Nanobody variants against an archaeal acylphosphatase

The target is an acylphosphatase from Archaea, possibly a single domain of it: MPAVKITVHGIVQGVGYRALVAEIAKQFGIKGYIENMPDGSVEILAIGKKSKIEEFLKLINVDTKHGPQVHKIDSHAEEETDSYDTFEIS

The starting nanobody, numbered sequentially rather than by an antibody scheme: QVQLQESGGGLVQAGGSLRLSCTYSGQTERIVLLGWFRQAPGKERETVATISPADGNIQYADAVKGRFTISRDNAKDTVYLEMNSLKPEDTAVYYCASLSRRPTGKMRVNWGQGTQVTVSS

A model of the two together, with the target as the first chain:
């Protein structure tokens, strides 16, 4: 399966973002994980069909007053994998 | 400005039932995801149940499958969570949430204020 590593910058920790992204992933057929990073960013491994990963990238681009606010999303292709059978919060 | 308002929480004995309601009146943006999350003391907020309005797809957390039912009444701008066979571990603040697409292409999430559900043994 195609895989993309994603780094999300912004107000994205402590605001319910990981739970929201995990639910988006499950609803739209994305496997992998999401993890808070020490620098305040969030790292996501997204595994799925390329078209589903492209839509996922749009859906996680949240901008909400007094909630999650994504300022920047960086992504790059990773080696294809089937290592995950669900989407995990770590 | 969209307002989410939950109701129906309370104290119930284990094995009992509750029905939560959430109105999302004033929503003018296209809702992509709608549903319920919960947060227990000392734990992170977690998904309970969601609906994708476009295709009607429903997802449940494993811990609530077979016990909880999500539904919505689009005519009343209301989403429901029917909770049966409640367990003490279901004790949490329950939040209604919506994810909508803004005209700018960015997404907006709205959270309700939360309603307390307490299940005693």
């Amino acid at each position: 399966m195609p895989a993309v590593k994603i780094t999300v910058h912004g107000i994205v920790q402590g605001v319910g973002y990981r739970a929201l992204v995990a639910e988006i992933a499950k609803q739209f057929g994305i496997k992998g994980y999401i993890e808070n990073m020490p620098d305040g960013s969030v790292e996501i491994l997204a595994i799925g069909k390329k078209s589903k990963i492209e839509e996922f990238l749009k859906l996680i681009n949240v901008d909400t007053k007094h909630g999650p606010q994504v300022h920047k999303i960086d992504s790059h292709a990773e080696e294809e994998t089937d290592s995950y059978d669900t989407f995990e919060i770590s | 400005q969209v307002q989410l308002q939950e109701s129906g929480g309370g104290l119930v004995q284990a094995g009992g039932s509750l029905r939560l309601s959430c109105t999302y009146s004033g929503q003018t943006e296209r809702i992509v995801l709608l549903g319920w999350f919960r947060q227990a003391p000392g734990k992170e907020r977690e998904t309970v149940a969601t609906i994708s309005p476009a295709d009607g797809n429903i997802q449940y957390a494993d811990a609530v499958k077979g016990r909880f039912t999500i539904s919505r009444d689009n005519a009343k701008d209301t989403v429901y969570l029917e909770m049966n066979s409640l367990k003490p571990e279901d004790t949490a603040v329950y939040y209604c949430a919506s994810l909508s697409r803004r005209p700018t292409g960015k997404m907006r999430v709205n959270w309700g204020q939360g309603t307390q559900v307490t299940v005693s043994s």

Nothing here is measured in a laboratory; all structures and effects on binding are computed predictions.

1. Two edits in the binder's CDR3, p.Lys106Pro and p.Val109Leu, are together predicted to boost binding. Pro106 gives up the lysine's hydrogen bond to the backbone of target Val70 but adds target Val62 to its contacts with Asn61 and Asp63. Leu109 still rests on target Leu20 and Thr64, reaches Pro68 instead of Val62, and pairs backbone to backbone with Asp63. Closer nonpolar packing may explain the gain, though neither edit can be credited alone. Both enter the baseline.

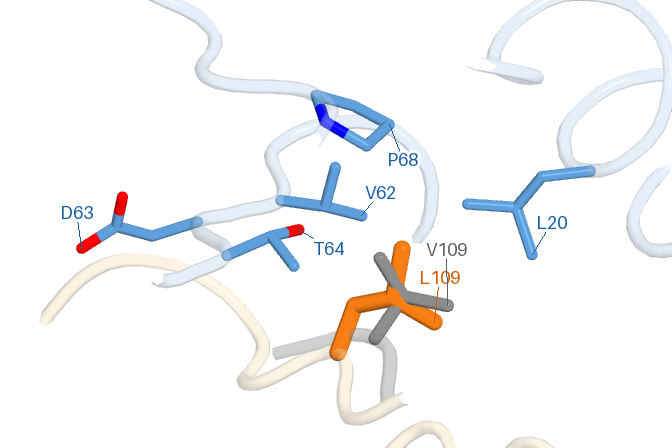
The p.Val109Leu edit beside target Leu20, Val62, Asp63, Thr64 and Pro68, with the old side chain gray, the new one orange and target residues blue. These views use one predicted model apiece and draw its polar contacts as dashes; the text follows the consensus of the predictions, so the two can differ.

2. Combining p.Pro53Val in CDR2 with p.Pro106Arg gives a variant far inferior by the score. Binder position 53 has no lasting target contact with either residue. Arg106 hydrogen-bonds to target Asn61 and the Val70 backbone but loses Val62, while binder Phe37 comes away from target Ala19 and Leu20. Removing either proline could loosen its loop, so the cause remains open.

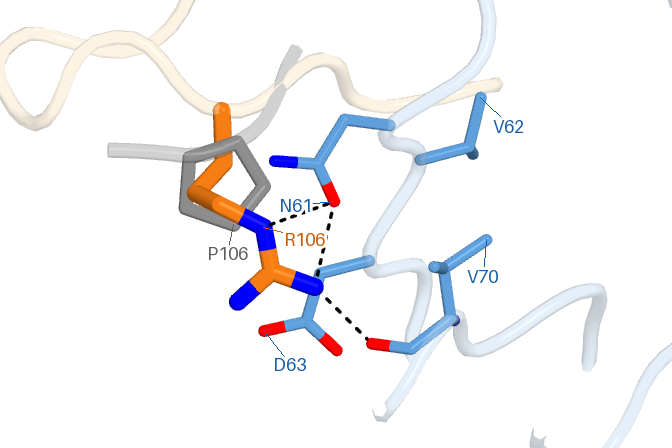
The p.Pro106Arg edit with target Asn61, Val62, Asp63 and Val70.

3. The CDR3 edit p.Leu99Tyr is predicted to diminish binding. Leucine touches target Ile24 and Val62; tyrosine adds target Leu20 and Leu59, with a hydrogen bond to the latter's backbone. Elsewhere, however, the salt bridge from binder Arg102 to target Asp63 disappears, as do contacts made by binder Phe37 and Thr50. The larger ring may gain its contacts by displacing others.

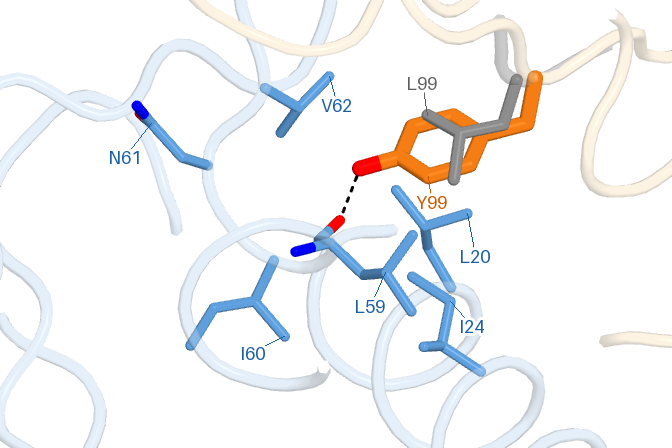
The p.Leu99Tyr edit among target Leu20, Ile24, Leu59, Ile60, Asn61 and Val62.

4. With p.Pro106Gln, the variant is inferior to the baseline by the score. Glutamine hydrogen-bonds to target Asn61 and stays against Asp63, but no longer touches Val62, which binder Leu109 picks up. The new bond apparently cannot replace the fit of proline's ring or the restraint it places on the backbone.

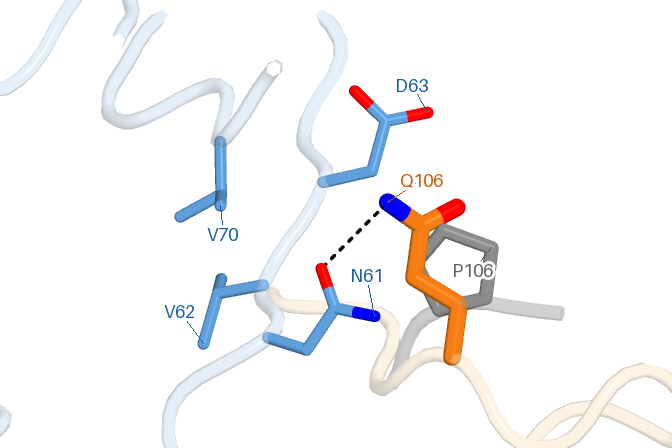
The p.Pro106Gln edit near target Asn61, Val62, Asp63 and Val70.

5. In CDR2, p.Ile51Asn leaves predicted binding about the same. Both side chains only graze target Gln27, although binder Asn57 loses its backbone hydrogen bond to that residue. So marginal a contact probably makes the change in polarity unimportant to the interface. The baseline keeps isoleucine.

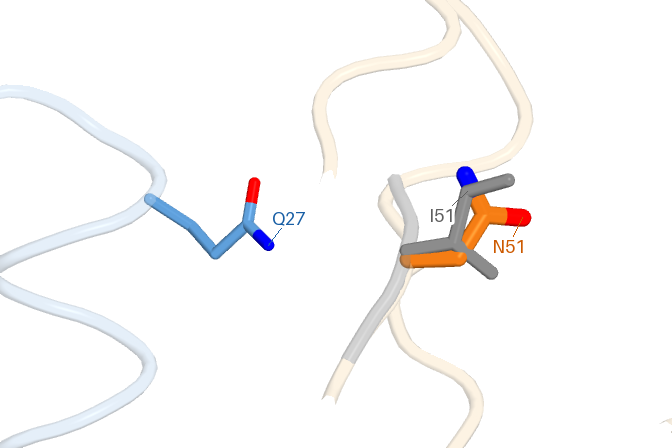
The p.Ile51Asn edit beside target Gln27.

6. The edit p.Pro106Leu is predicted to diminish binding sharply. Of proline's three target partners, Asn61, Val62 and Asp63, leucine retains only Asn61. Nonpolar character alone therefore seems insufficient here; the compact ring probably matters more.

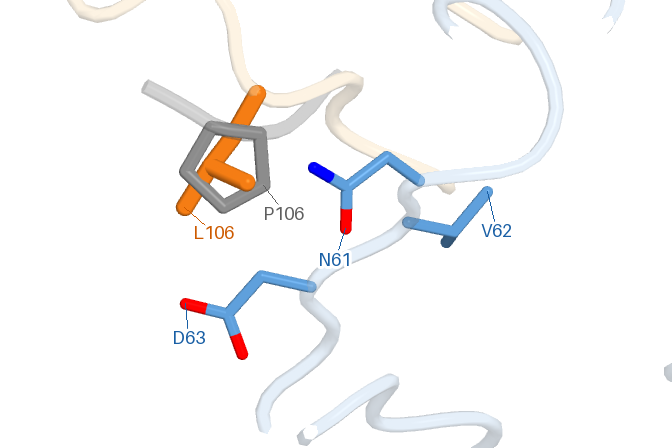
The p.Pro106Leu edit with target Asn61, Val62 and Asp63.

7. Paired in CDR3, p.Met107Leu and p.Leu109Asp are far inferior by the score. The variant cannot be placed reliably on the target, so its contacts are unknown. In the baseline, Met107 lies against target Leu59 and Val62, and Leu109 against target Leu20 and Pro68. A branched replacement for methionine might fit poorly, and burying aspartate's charge would be costly, but the two effects cannot be separated.

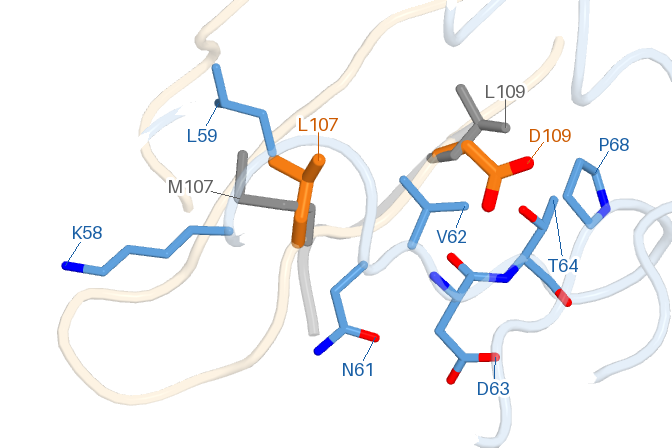
The p.Leu109Asp and p.Met107Leu edits, laid onto the earlier design's pose, with target Lys58, Leu59, Asn61, Val62, Asp63, Thr64 and Pro68.

8. The CDR2 edit p.Ser52Arg is predicted to boost binding. Serine scarcely reaches target Gln27 and Phe28, whereas arginine lies against both and hydrogen-bonds to the Gln27 backbone. Its long stem and hydrogen-donating tip appear to suit this helix, outweighing the loss of contact between binder Leu99 and target Val62. Arg52 joins the baseline.

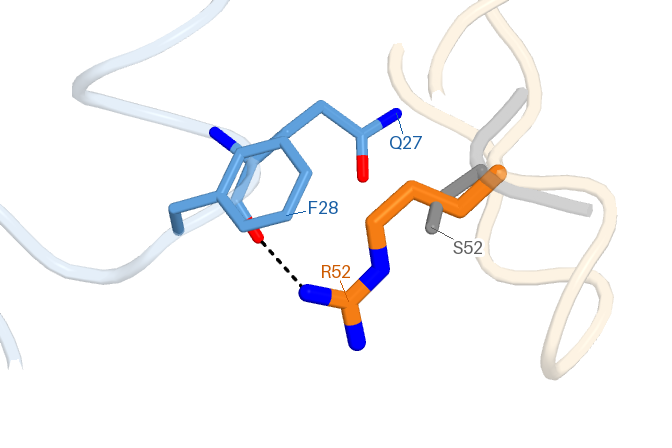
The p.Ser52Arg edit next to target Gln27 and Phe28.

9. By the score, p.Pro106Glu is far inferior. Proline's packing against target Asn61, Val62 and Asp63 gives way to no persistent contact at all. Besides removing the ring, the edit introduces a negative charge that target Asp63 may repel.

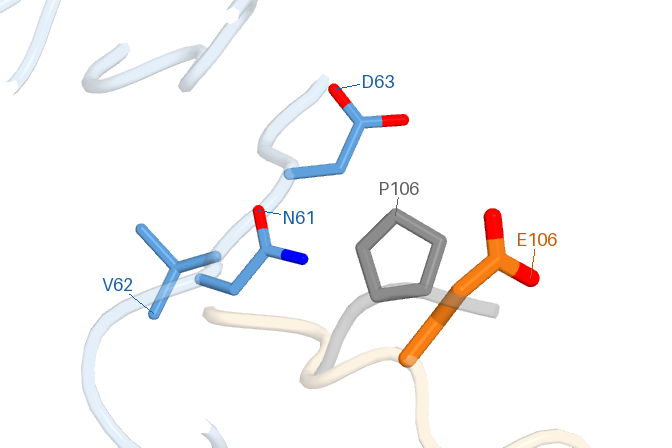
The p.Pro106Glu edit with target Asn61, Val62 and Asp63.

10. For p.Thr50Gly in CDR2, the score is essentially unchanged. Threonine's side-chain hydrogen bonds to target Glu23 and Gln27 vanish, leaving glycine with a backbone bond to Gln27. Binder Leu33 gains contact with target Glu23 and Ile24, which may compensate. Threonine stays in the baseline, though it appears dispensable.

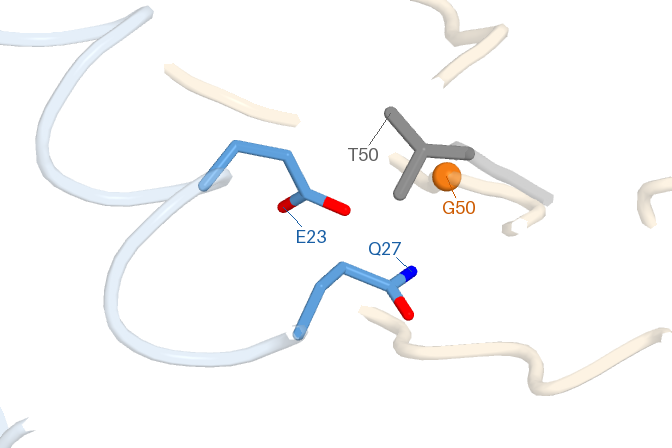
The p.Thr50Gly edit beside target Glu23 and Gln27.

11. The variant carrying p.Arg52His is predicted to diminish binding. Histidine still touches target Phe28 but loses both the packing on target Gln27 and the bond to its backbone. The shorter ring presumably cannot span both residues as arginine does.

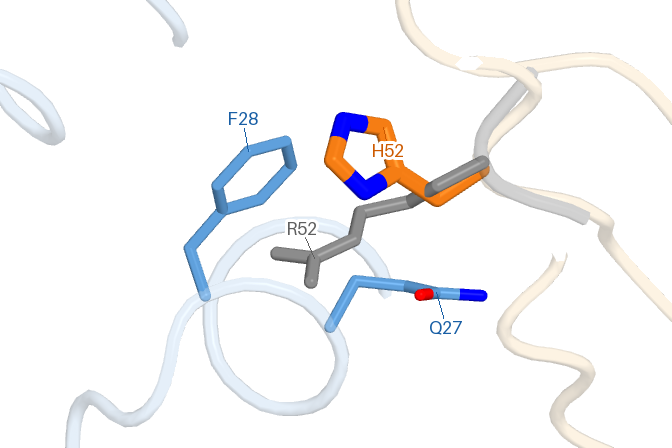
The p.Arg52His edit with target Gln27 and Phe28.

12. Together, p.Leu99Asn and p.Leu109Ala are predicted to diminish binding greatly. Asn99 trades packing on target Ile24 for a hydrogen bond to the backbone of target Leu59. Ala109 keeps the backbone pairing with target Asp63 and touches Val62, but loses Leu20 and Pro68. Both edits withdraw nonpolar surface from a hydrophobic patch, a plausible cause that cannot be apportioned between them.

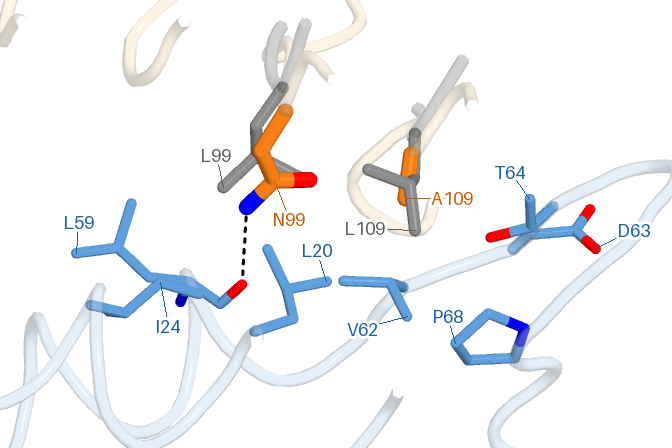
The p.Leu109Ala and p.Leu99Asn edits among target Leu20, Ile24, Leu59, Val62, Asp63, Thr64 and Pro68.

13. The CDR2 edit p.Asn57Val makes little difference to predicted binding. Valine cannot form asparagine's side-chain hydrogen bond to target Gln27, but the backbone bond survives. The lost bond evidently contributes little, perhaps because water can substitute for it. The baseline retains asparagine.

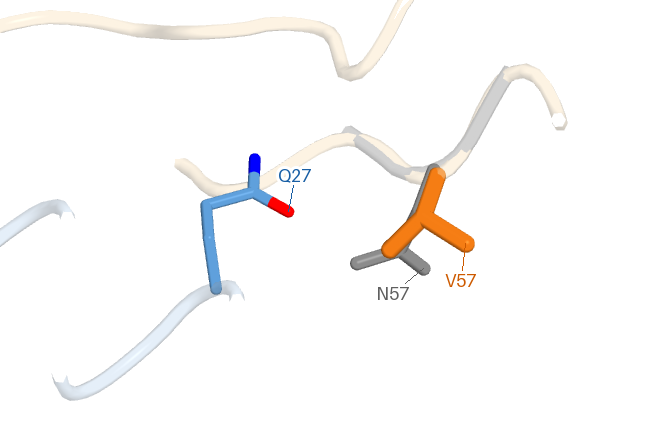
The p.Asn57Val edit beside target Gln27.

14. With p.Leu109Tyr, the variant is about level with the baseline by the score. Tyrosine preserves leucine's packing on target Leu20, Thr64 and Pro68 and its backbone pairing with Asp63, adding a backbone bond to Thr64. The site seems to accept an aromatic ring without rewarding it, and leucine is kept.

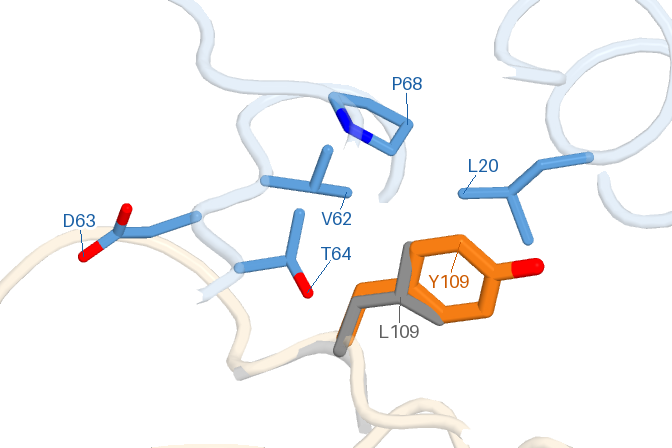
The p.Leu109Tyr edit among target Leu20, Val62, Asp63, Thr64 and Pro68.

15. A variant joining p.Ile51Thr and p.Leu109Glu is far inferior by the score. Thr51, like isoleucine, only brushes target Gln27. Glu109 loses target Pro68 and the backbone pairing with Asp63. Binder Phe37 also leaves target Ala19 and Leu20, and the salt bridge between binder Glu44 and target Arg18 breaks. Since position 51 tolerates asparagine, a charge against target Leu20 is the likelier cause, though it is not tested alone.

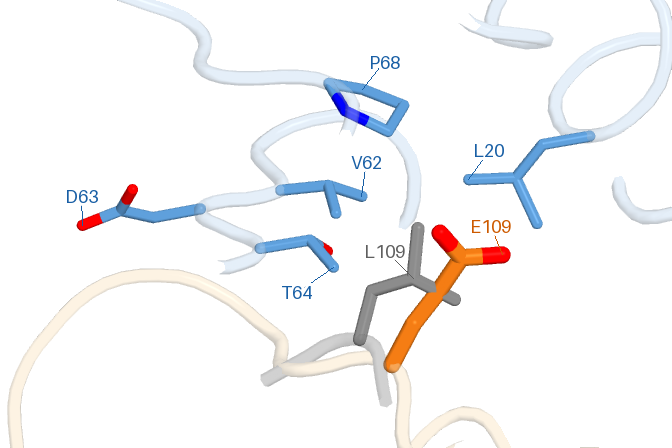
The p.Leu109Glu edit among target Leu20, Val62, Asp63, Thr64 and Pro68.

16. The edit p.Met107Ser is predicted to diminish binding. Serine preserves the backbone pairing with target Asn61 and Asp63, still touches target Leu59 and adds a hydrogen bond to the Lys58 backbone, but it loses Val62. Methionine's long nonpolar side chain apparently supplies packing that a small polar group cannot replace.

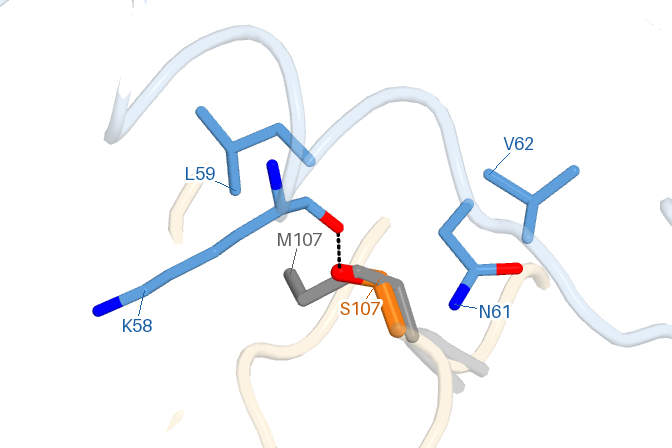
The p.Met107Ser edit with target Lys58, Leu59, Asn61 and Val62.

17. Binding is predicted to diminish sharply with p.Leu99Ile. Isoleucine keeps leucine's contact with target Ile24 and adds target Leu20, so the contacts do not explain the result. Branching nearer the backbone might disturb the base of CDR3.

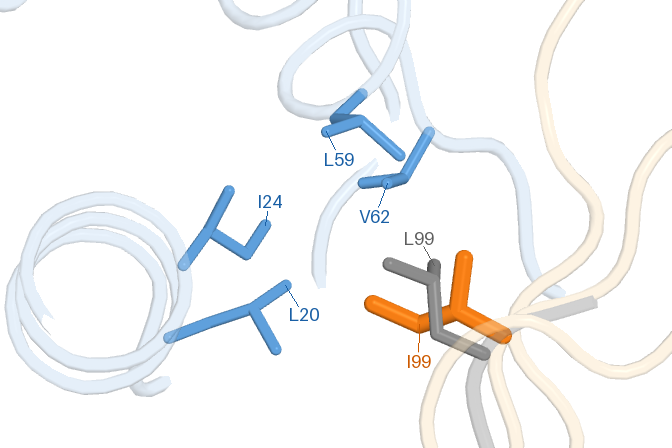
The p.Leu99Ile edit among target Leu20, Ile24, Leu59 and Val62.

18. The combination of p.Arg52Leu and p.Met107Ala proves far inferior by the score. Leu52 touches target Gln27 but loses the bond to its backbone and the contact with Phe28. Ala107 retains its backbone pairing while giving up target Leu59 and Val62. Binder Arg101 also loses its salt bridge to target Glu55 and sits near the like-charged target Lys58. Both edits probably contribute, as each position also suffers from an earlier single substitution.

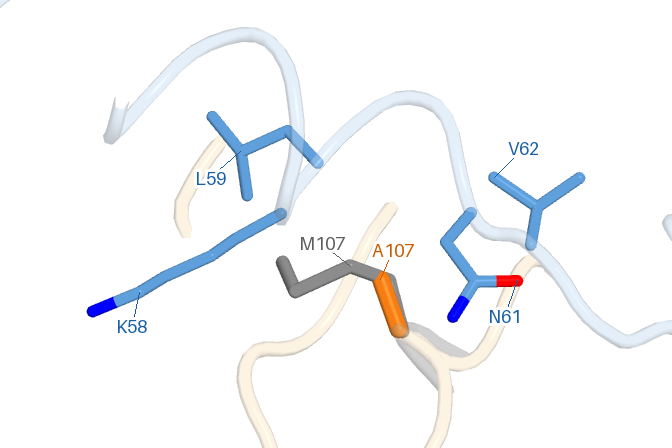
The p.Met107Ala edit with target Lys58, Leu59, Asn61 and Val62.

19. In CDR2, p.Gln59Asn is predicted to boost binding. Glutamine touches only target Gln27; asparagine keeps that contact while also packing against target Glu23 and hydrogen-bonding to it. Being one carbon shorter seems to place the amide better for the carboxylate. Asn59 enters the baseline.

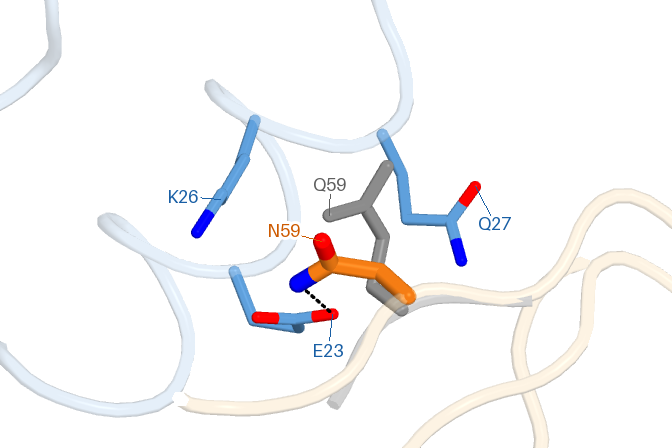
The p.Gln59Asn edit near target Glu23, Lys26 and Gln27.

The best design carries p.Ser52Arg, p.Gln59Asn, p.Lys106Pro and p.Val109Leu. It is far superior to the starting nanobody by the score, and its interface is modelled with confidence.

Its sequence is: QVQLQESGGGLVQAGGSLRLSCTYSGQTERIVLLGWFRQAPGKERETVATIRPADGNINYADAVKGRFTISRDNAKDTVYLEMNSLKPEDTAVYYCASLSRRPTGPMRLNWGQGTQVTVSS

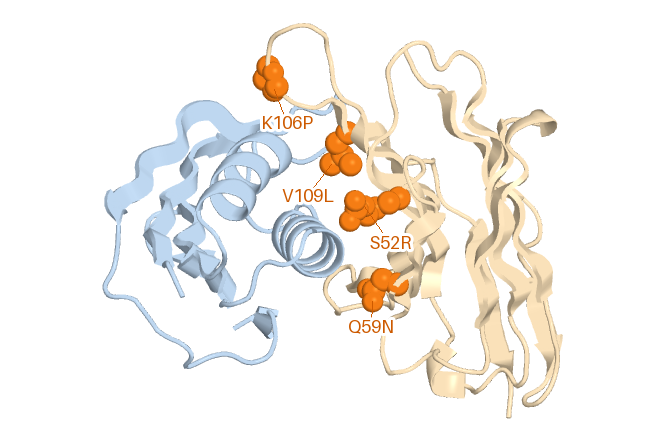
The whole final complex, with the target pale blue, the binder pale orange and side chains that differ from the start as orange spheres.

Against this target, the predictions favor a CDR3 that pairs its backbone with target Asn61 and Asp63 while covering the hydrophobic patch of target Leu20, Ile24, Leu59, Val62 and Pro68. That calls for leucine at binder position 99, proline at 106, methionine at 107, and leucine or tyrosine at 109. Along the target helix bearing Glu23, Gln27 and Phe28, they favor hydrogen-bond donors of suitable length: arginine at binder position 52 and asparagine at 59. Binder positions 50, 51 and 57 tolerate the single edits tried. Binder Phe37 against target Ala19 and Leu20, and the salt bridges from binder Glu44 to target Arg18 and binder Arg101 to target Glu55, support the modelled interface but are not edited directly.

The predictions disfavor replacing binder Pro106, shortening the side chains at 52 or 107, and even a conservative change at 99. Acidic or very small residues at 109 also look unfavorable, although they appear only in paired edits. An added hydrogen bond is a poor trade when it costs packing on the target's hydrophobic patch.